A binder at this site had to cover exposed phenylalanine rings while accommodating the polar groups around them: strand backbone, an asparagine amide and several glutamates. The target was a bacterial SD-repeat containing protein B domain-containing protein, and the starting design was a helical minibinder of 78 residues that laid its second helix across the target's strands.

Target sequence: MTYIRALTISTICMLLPIKASLAHTPFMACFDNTDGTITCNGEFSDGTSGAWVDMQVIDDNGGIIYKGKMDENGEYTFTIPDKTFTVIFDAGPGHVVKEKSSNIIE

Starting binder sequence: DKELAERLRELMKRKRKEFPKDFNRIMQKILVKILAGGAEKVPQIFEEFFKELGGSEFAKYLRELYEDVKEIVREIQQ

Predicted complex (target, then binder):
Amino acid sequence: MTYIRALTISTICMLLPIKASLAHTPFMACFDNTDGTITCNGEFSDGTSGAWVDMQVIDDNGGIIYKGKMDENGEYTFTIPDKTFTVIFDAGPGHVVKEKSSNIIE
Amino acid sequence: DKELAERLRELMKRKRKEFPKDFNRIMQKILVKILAGGAEKVPQIFEEFFKELGGSEFAKYLRELYEDVKEIVREIQQ
């Protein structure tokens, strides 16, 4: 019992500390334009724009509401769906950012 | 840095209510650049926006935002 719990805690701790490795980490922020649309911006930690990165807006069941790419300015604008949704910035494995509608819409 | 990100998101939420709507897109671009680049990039980020917008109607809002962001950075670095 005690040794099993100790091994579990040790394993979790060994997975935690990777913030020091920031070479190409994606970031996204989305905001409600108050005209029925939302605009998201994407950028990487090395200053690279999120331009042309794959974008999806999905419902709670994983169904695709919108699919597209960020534009040349690293922006993606979409009409607010009539349901809860999640915005996905997908720059590839290990480089995915998600933002839930509850964090965007007031 | 999670504390910086949280405080900046709170600041931007307040400023969206105070500033003209057409400045909100600019504020969001600034936010994402600071989140990506970190606190040490704040002066460079604002310098680039001042170069583009310093002669426009947005210049005063950009100056006010910069002072508020500098205060947040200073408080975190104590």
């Amino acid at each position: 019992m005690t040794y099993i719990r100790a091994l579990t805690i040790s394993t979790i701790c060994m997975l935690l500390p990777i913030k020091a490795s920031l070479a190409h980490t994606p970031f996204m922020a989305c905001f409600d334009n108050t005209d029925g649309t939302i605009t998201c911006n994407g950028e990487f930690s090395d200053g690279t724009s999120g331009a042309w990165v794959d974008m999806q807006v999905i419902d709670d069941n994983g169904g695709i509401i919108y699919k597209g790419k960020m534009d040349e300015n690293g922006e993606y604008t979409f009409t607010i769906p009539d349901k809860t949704f999640t915005v996905i910035f997908d720059a590839g494995p290990g480089h995915v950012v998600k933002e839930k509608s509850s964090n965007i819409i007031e | 840095d999670k504390e910086l990100a949280e405080r900046l998101r709170e600041l931007m939420k307040r400023k969206r209510k105070e500033f003209p709507k057409d400045f909100n897109r600019i504020m969001q671009k600034i936010l994402v650049k600071i989140l990506a680049g970190g606190a040490e990039k704040v002066p460079q980020i604002f310098e680039e926006f001042f170069k583009e917008l310093g002669g426009s109607e947005f210049a005063k809002y950009l100056r006010e935002l910069y002072e508020d962001v500098k205060e947040i950075v200073r408080e975190i670095q104590q």

All structures and binding outcomes here were predicted, with no experimental measurement behind them. Each mutant was made from the best design so far, called the baseline, and compared with it. Target residues are marked as such; all others belong to the binder.

## Mutant 1: Gln28Ser and Leu35Arg

Gln28Ser with Leu35Arg, both in helix 2, was predicted to impair binding. Gln28 had hydrogen-bonded to target Asn41 and to the backbone of target Ala29, Phe31 and Thr39, while Leu35 had rested against target Phe27. The mutant could not be placed reliably. Serine's short reach and a charge beside an aromatic ring were both plausible causes.

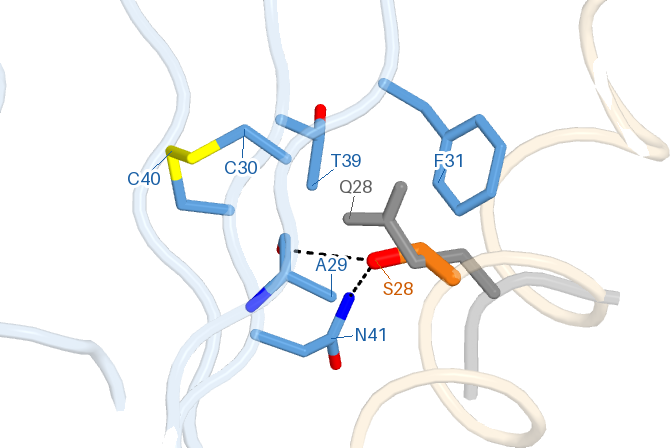
Gln28Ser near target Ala29, Phe31, Thr39 and Asn41, with the old side chain gray, the new one orange and target residues blue. Throughout, dashed lines are the polar contacts of just the one model drawn; the description keeps to bonds found in a majority of the models.

## Mutant 2: Lys21Asn and Ala36Lys

The calculation disfavored Lys21Asn with Ala36Lys. At one end of helix 2, Lys21 had only grazed target Thr34; at the other, Ala36 had fitted against target Phe27 and Glu43. No dependable complex emerged. Lysine may have been too bulky for the alanine's place despite the nearby glutamate, though neither edit was tested alone.

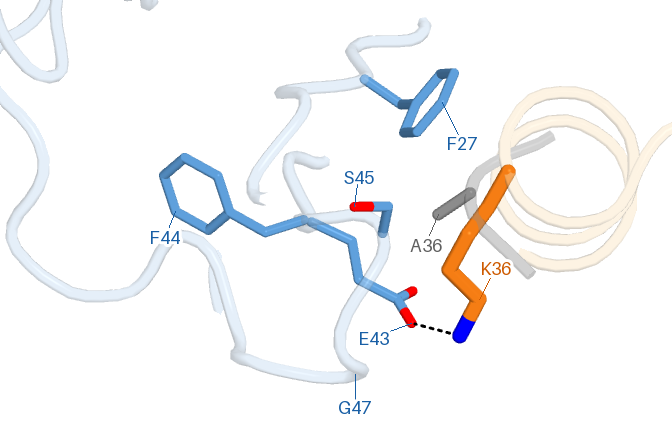
Ala36Lys beside target Phe27, Glu43, Phe44 and Ser45.

## Mutant 3: Gln44Glu

Gln44Glu, in helix 3, was predicted to improve binding and was carried forward. Neither side chain made lasting contact with the target. Elsewhere, Arg25 gained a hydrogen bond to target Asn33 and contact with target Thr39, Leu31 replaced Asn24 against target Phe31, and Gln28 lost its packing with target Ala29 and Cys30. The effect was presumably indirect, and these shifts did not clearly explain it.

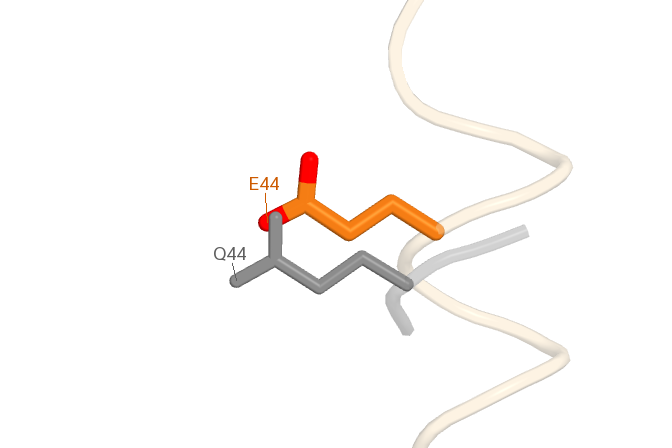
Gln44Glu, with no target residue close enough to be drawn.

## Mutant 4: Lys21Arg and Leu35Val

With Lys21Arg and Leu35Val, predicted binding was much weaker. In the new baseline, Lys21 hydrogen-bonded to target Thr34 and Leu35 still lay against target Phe27, but the mutant's placement was uncertain. Arginine preserves charge and hydrogen-bond donors, so the shorter valine seemed the likelier cause, although this pair could not establish that.

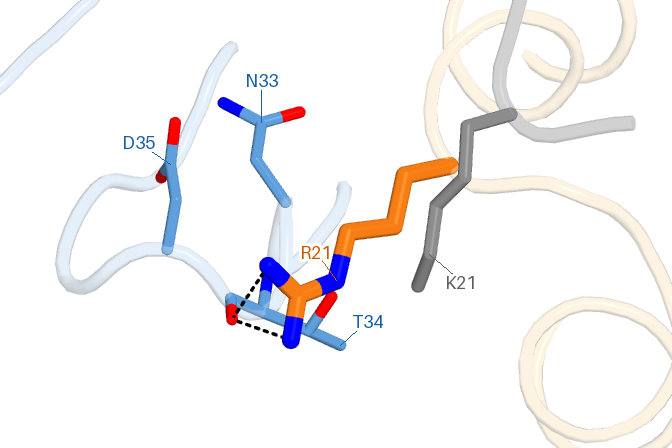
Lys21Arg beside target Asn33, Thr34 and Asp35.

## Mutant 5: Asn24Gln and Leu35Glu

Asn24Gln with Leu35Glu gave a large predicted loss. Asn24, in helix 2, had merely brushed target Phe31, whereas Leu35 had given target Phe27 a nonpolar partner. The mutant had no trustworthy docked arrangement. Shielding a carboxylate from water against a phenyl ring is generally costly, which may have contributed.

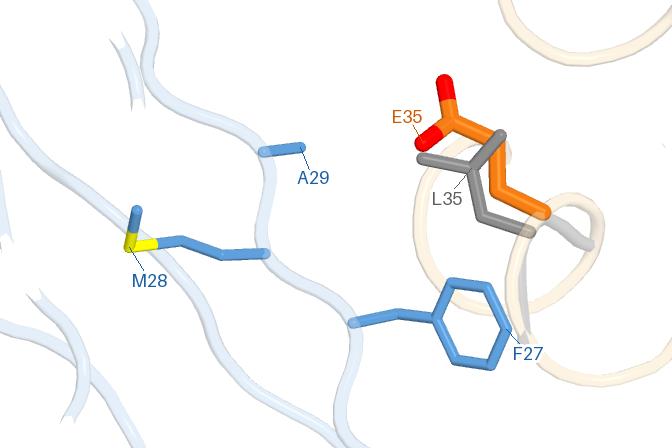
Leu35Glu laid onto the earlier design's pose, near target Phe27, Met28 and Ala29.

## Mutant 6: Gln28Ala and Val42Pro

Gln28Ala with Val42Pro was strongly disfavored by the calculation. Alanine removed the amide that had bonded to the backbone of target Ala29 and Thr39. Val42 had no persistent target contact, but proline could have distorted helix 3. With no credible model of the complex, damage to the interface could not be separated from damage to the fold.

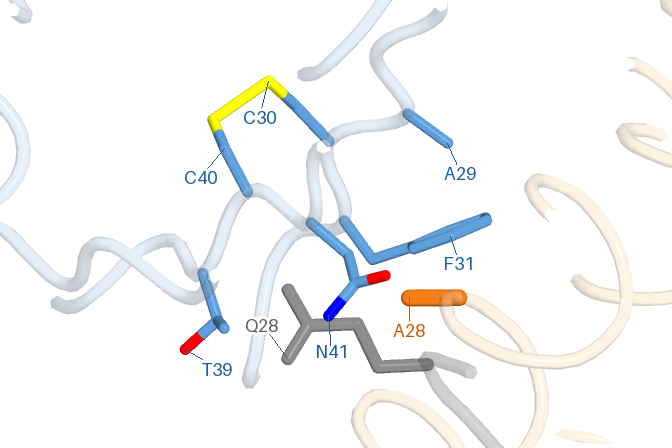
Gln28Ala facing target Ala29, Phe31, Thr39 and Asn41.

## Mutant 7: Lys2Glu and Gln28Asn

Lys2Glu with Gln28Asn produced a large predicted gain, and both edits entered the baseline. Asn28 kept the hydrogen bond to the backbone of target Ala29, gave up the one to target Thr39 and formed one to target Asn41, while nestling against target Ala29 and Phe31. Asn24 returned to target Phe31 in place of Leu31, and Arg25 left target Asn33 and Thr39.

An amide shorter by one methylene may have fitted better between helix and strands. Position 2, in helix 1, had no steady partner on the target before or after, but its charge reversal could also have contributed.

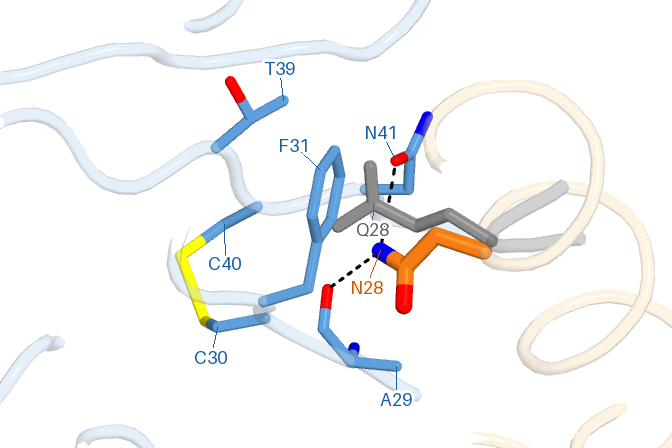
Gln28Asn among target Ala29, Phe31, Thr39 and Asn41.

## Mutant 8: Met27Ala and Tyr61Asn

Met27Ala with Tyr61Asn reduced predicted binding. Neither position, in helices 2 and 4 respectively, engaged the target consistently in either design, so the contacts offered no explanation. Removing large side chains may have loosened the binder's own helical bundle.

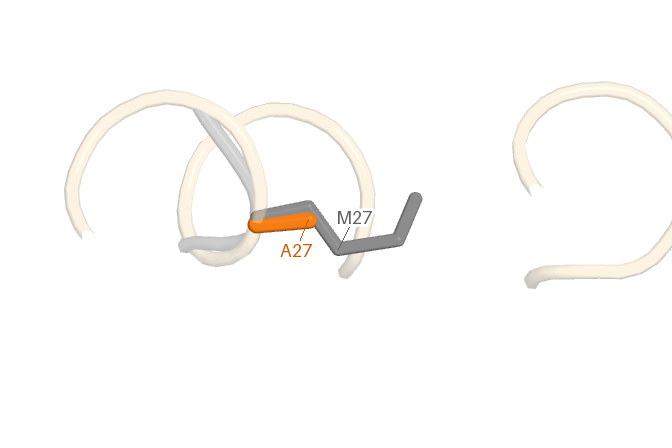
Met27Ala, with no target residue near enough to appear.

## Mutant 9: Asn28Ala

Asn28Ala alone was predicted to impair binding severely. Alanine still touched target Phe31 but could not hydrogen-bond to target Asn41 or the backbone of target Ala29. Arg9 also lost its bond to the backbone of target Met28, and Leu31 its contact with target Ala29. New contacts, including Arg16 with the backbone of target Ile104, evidently did not compensate. The amide probably both satisfied polar groups and helped position the helix.

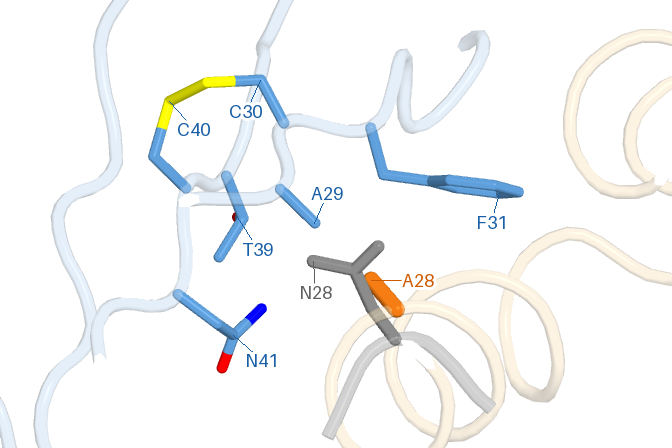
Asn28Ala opposite target Ala29, Phe31 and Asn41.

## Mutant 10: Lys21Arg and Lys29Asn

After Lys21Arg and Lys29Asn, predicted binding was weaker. Arg21 kept the hydrogen bond to target Thr34 and added one to the backbone of target Asn33. Lys29, in helix 2, had skimmed target Asn41 and Glu75, whereas Asn29 skimmed only the former. Direct contacts explained little, but losing a positive charge near that glutamate may have mattered.

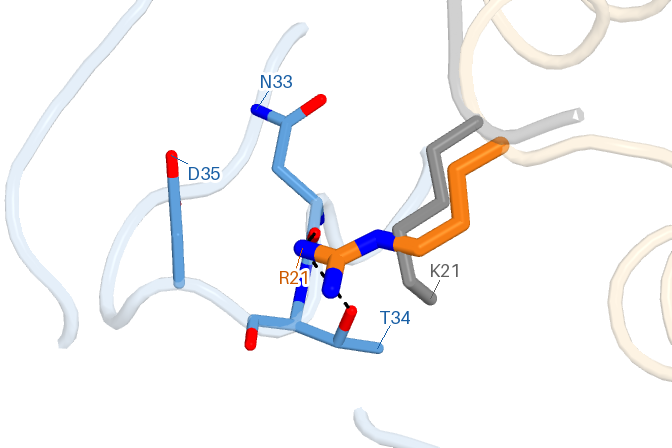
Lys21Arg alongside target Asn33, Thr34 and Asp35.

## Mutant 11: Arg25Leu and Val32Tyr

Arg25Leu with Val32Tyr brought a steep predicted loss. Arg25 had formed a salt bridge with target Glu75, and Val32 had sat centrally among target Phe27, Met28, Asn41, Gly42 and Glu43. The mutant's binding mode was unresolved. Leucine could not supply the charge, and tyrosine was probably too large for the valine's place; either might have sufficed.

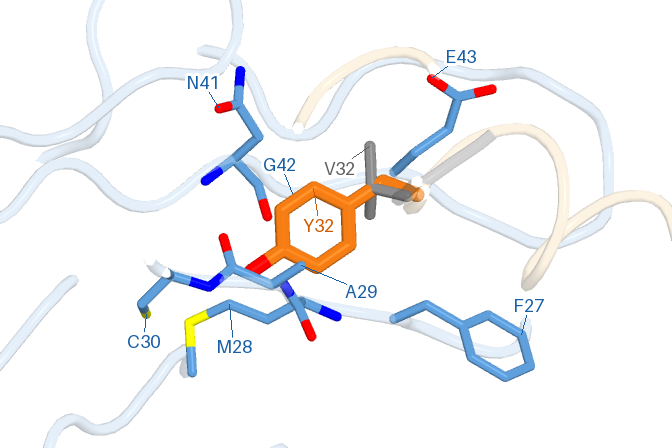
Val32Tyr laid onto the earlier design's pose, among target Phe27, Met28, Asn41, Gly42 and Glu43.

## Mutant 12: Arg16Ser and Asn28Arg

Arg16Ser with Asn28Arg was heavily disfavored by the calculation. In helix 1, position 16 exchanged contact with target Phe31 for a hydrogen bond to the backbone of target Glu106. Arg28 kept a bond to target Asn41 and formed a salt bridge with target Glu75, but lost the backbone bond to target Ala29. That bond may have been worth more than the new contacts, although the serine's share was unknown.

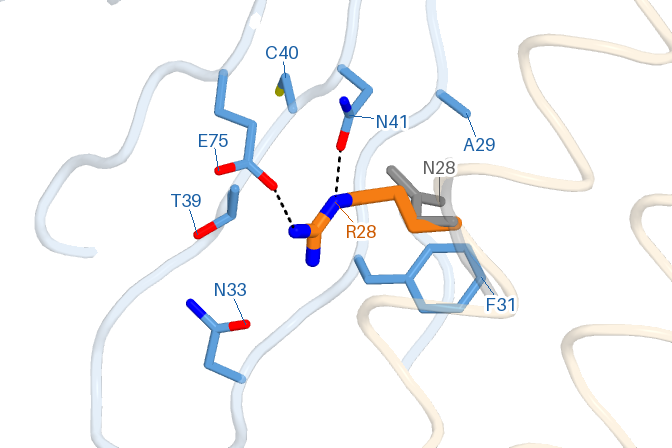
Asn28Arg with target Ala29, Phe31, Thr39, Asn41 and Glu75.

## Mutant 13: Lys21Ile and Lys29Leu

Lys21Ile with Lys29Leu greatly reduced predicted binding. Ile21 leaned on target Thr34 without the former hydrogen bond, and Leu29 lost the faint contact with target Glu75, while Arg9 gained a salt bridge to target Glu99. These changes looked small for such a result. Removing two positive charges facing an acidic surface was a possible reason.

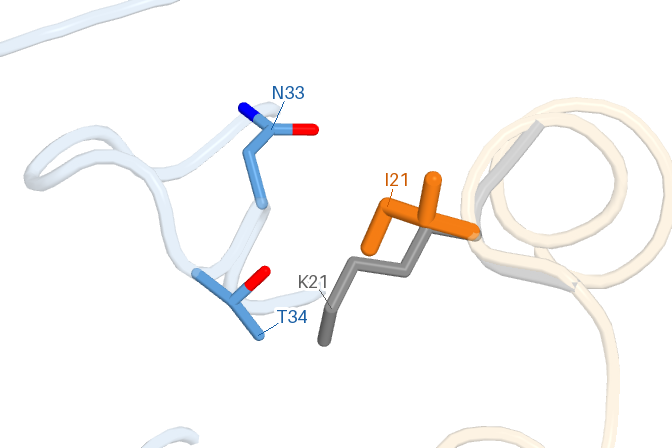
Lys21Ile near target Asn33 and Thr34, with the old binder laid onto the new pose.

## Mutant 14: Leu35Val

Leu35Val by itself made predicted binding far weaker. Leucine had lain against target Phe27, and with valine no convincing complex was found. Nonpolar character alone was therefore insufficient: valine has less reach and suits a helix less well, and either could have mattered. This supported the suspicion raised by mutant 4.

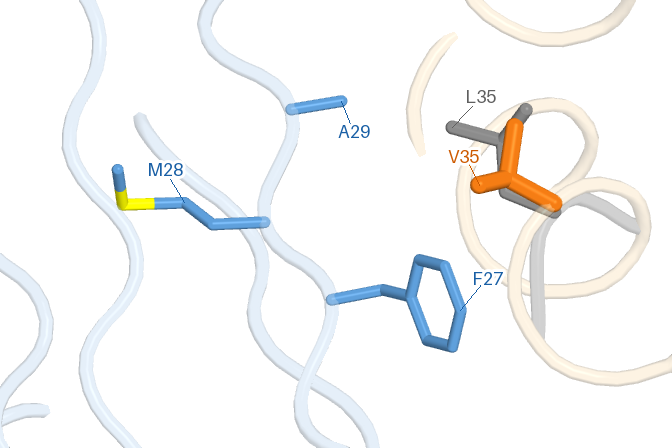
Leu35Val next to target Phe27, Met28 and Ala29.

## Mutant 15: Arg25Asn

Arg25Asn led to a large predicted loss. Arginine's packing and salt bridge with target Glu75 gave way to a neutral hydrogen bond, and nearby Asn28 lost its bond to target Asn41. The position appeared to need a long, positive side chain, perhaps partly to steady the next turn of the helix.

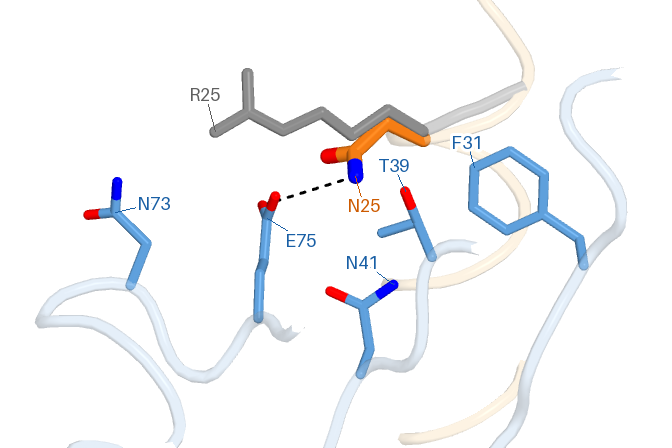
Arg25Asn near target Thr39, Asn41, Asn73 and Glu75.

## Mutant 16: Lys33Ala

Lys33Ala, in helix 2, was predicted to impair binding greatly. The salt bridge to target Glu43 disappeared, and alanine scarcely reached that residue. Arg9 gained a salt bridge to target Glu99 and Arg25 met target Phe31, without making up the difference. The original charge pair probably helped secure this end of the helix.

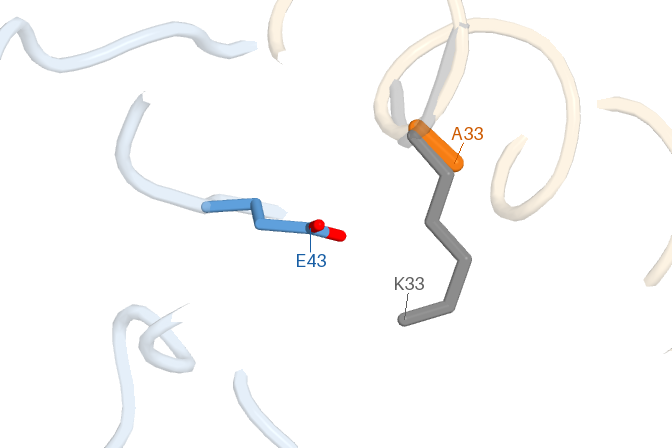
Lys33Ala opposite target Glu43.

## Mutant 17: Lys21Arg

With Lys21Arg alone, predicted binding was essentially unchanged, and the baseline kept lysine. Both side chains hydrogen-bonded to target Thr34, consistent with this loop accepting either long, positive donor. The loss in mutant 10 therefore more likely came from Lys29Asn, alone or through the combination.

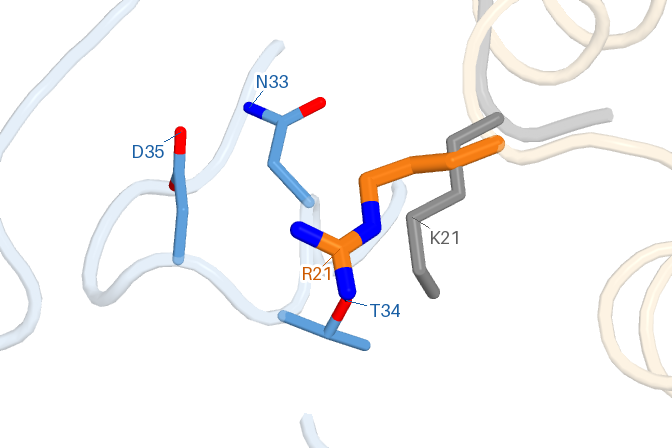
Lys21Arg next to target Asn33, Thr34 and Asp35.

## Mutant 18: Asn28Ser and Lys33Asn

Asn28Ser with Lys33Asn sharply reduced predicted binding. The edits removed the amide that linked target Ala29 and Asn41, along with the charge paired with target Glu43. The mutant's position was too uncertain for new contacts to be read, but the outcome agreed with the separate alanine edits at these positions.

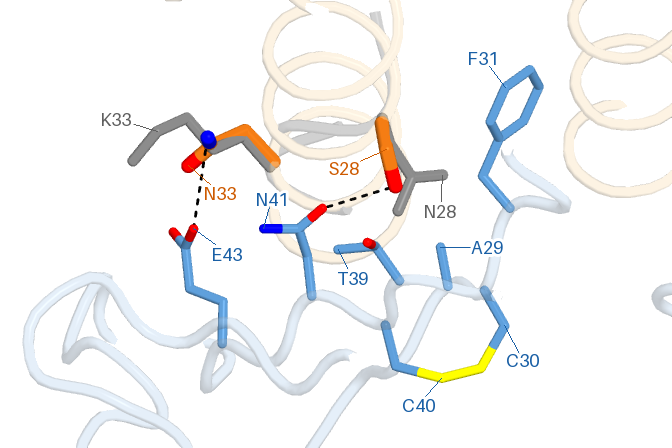
Asn28Ser and Lys33Asn with target Ala29, Phe31, Asn41 and Glu43.

## The resulting design

The best design was mutant 7, which carried Lys2Glu, Gln28Asn and Gln44Glu. Its predicted binding was much stronger than that of the starting design, and its interface was modelled with confidence.

Final binder sequence: DEELAERLRELMKRKRKEFPKDFNRIMNKILVKILAGGAEKVPEIFEEFFKELGGSEFAKYLRELYEDVKEIVREIQQ

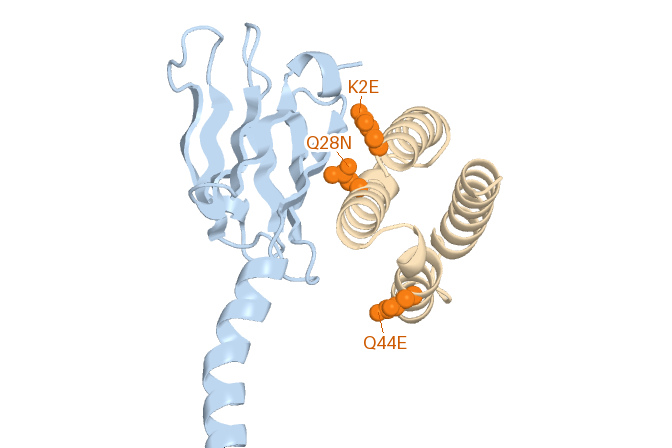
The whole final complex, with the target pale blue, the binder pale orange and the side chains changed by Lys2Glu, Gln28Asn and Gln44Glu as orange spheres.

## What this target wanted

The predictions favored an interface carried by helix 2, with a compact amide at position 28 bonding to target Asn41 and the backbone of target Ala29. Asparagine served in the best design; alanine was disfavored alone, and serine and arginine in paired edits. Around target Phe27, the favored design kept closely fitted nonpolar residues: Val32, Leu35 and Ala36. Even valine at 35 caused a large predicted loss, and mutants that included a charge there, or more bulk at 32 or 36, were also disfavored.

Around this center, the calculations favored long, positive side chains, most clearly Arg25 for target Glu75 and Lys33 for target Glu43. Lysine and arginine served about equally at 21, and paired edits suggested keeping Lys29. Helix 1 added contacts through Arg9, Lys13 and Arg16, none of them tested alone. Away from the interface, glutamate was favored at 44 and accompanied a predicted gain at 2, while paired edits cautioned against proline in helix 3 and against trimming Met27 and Tyr61 together.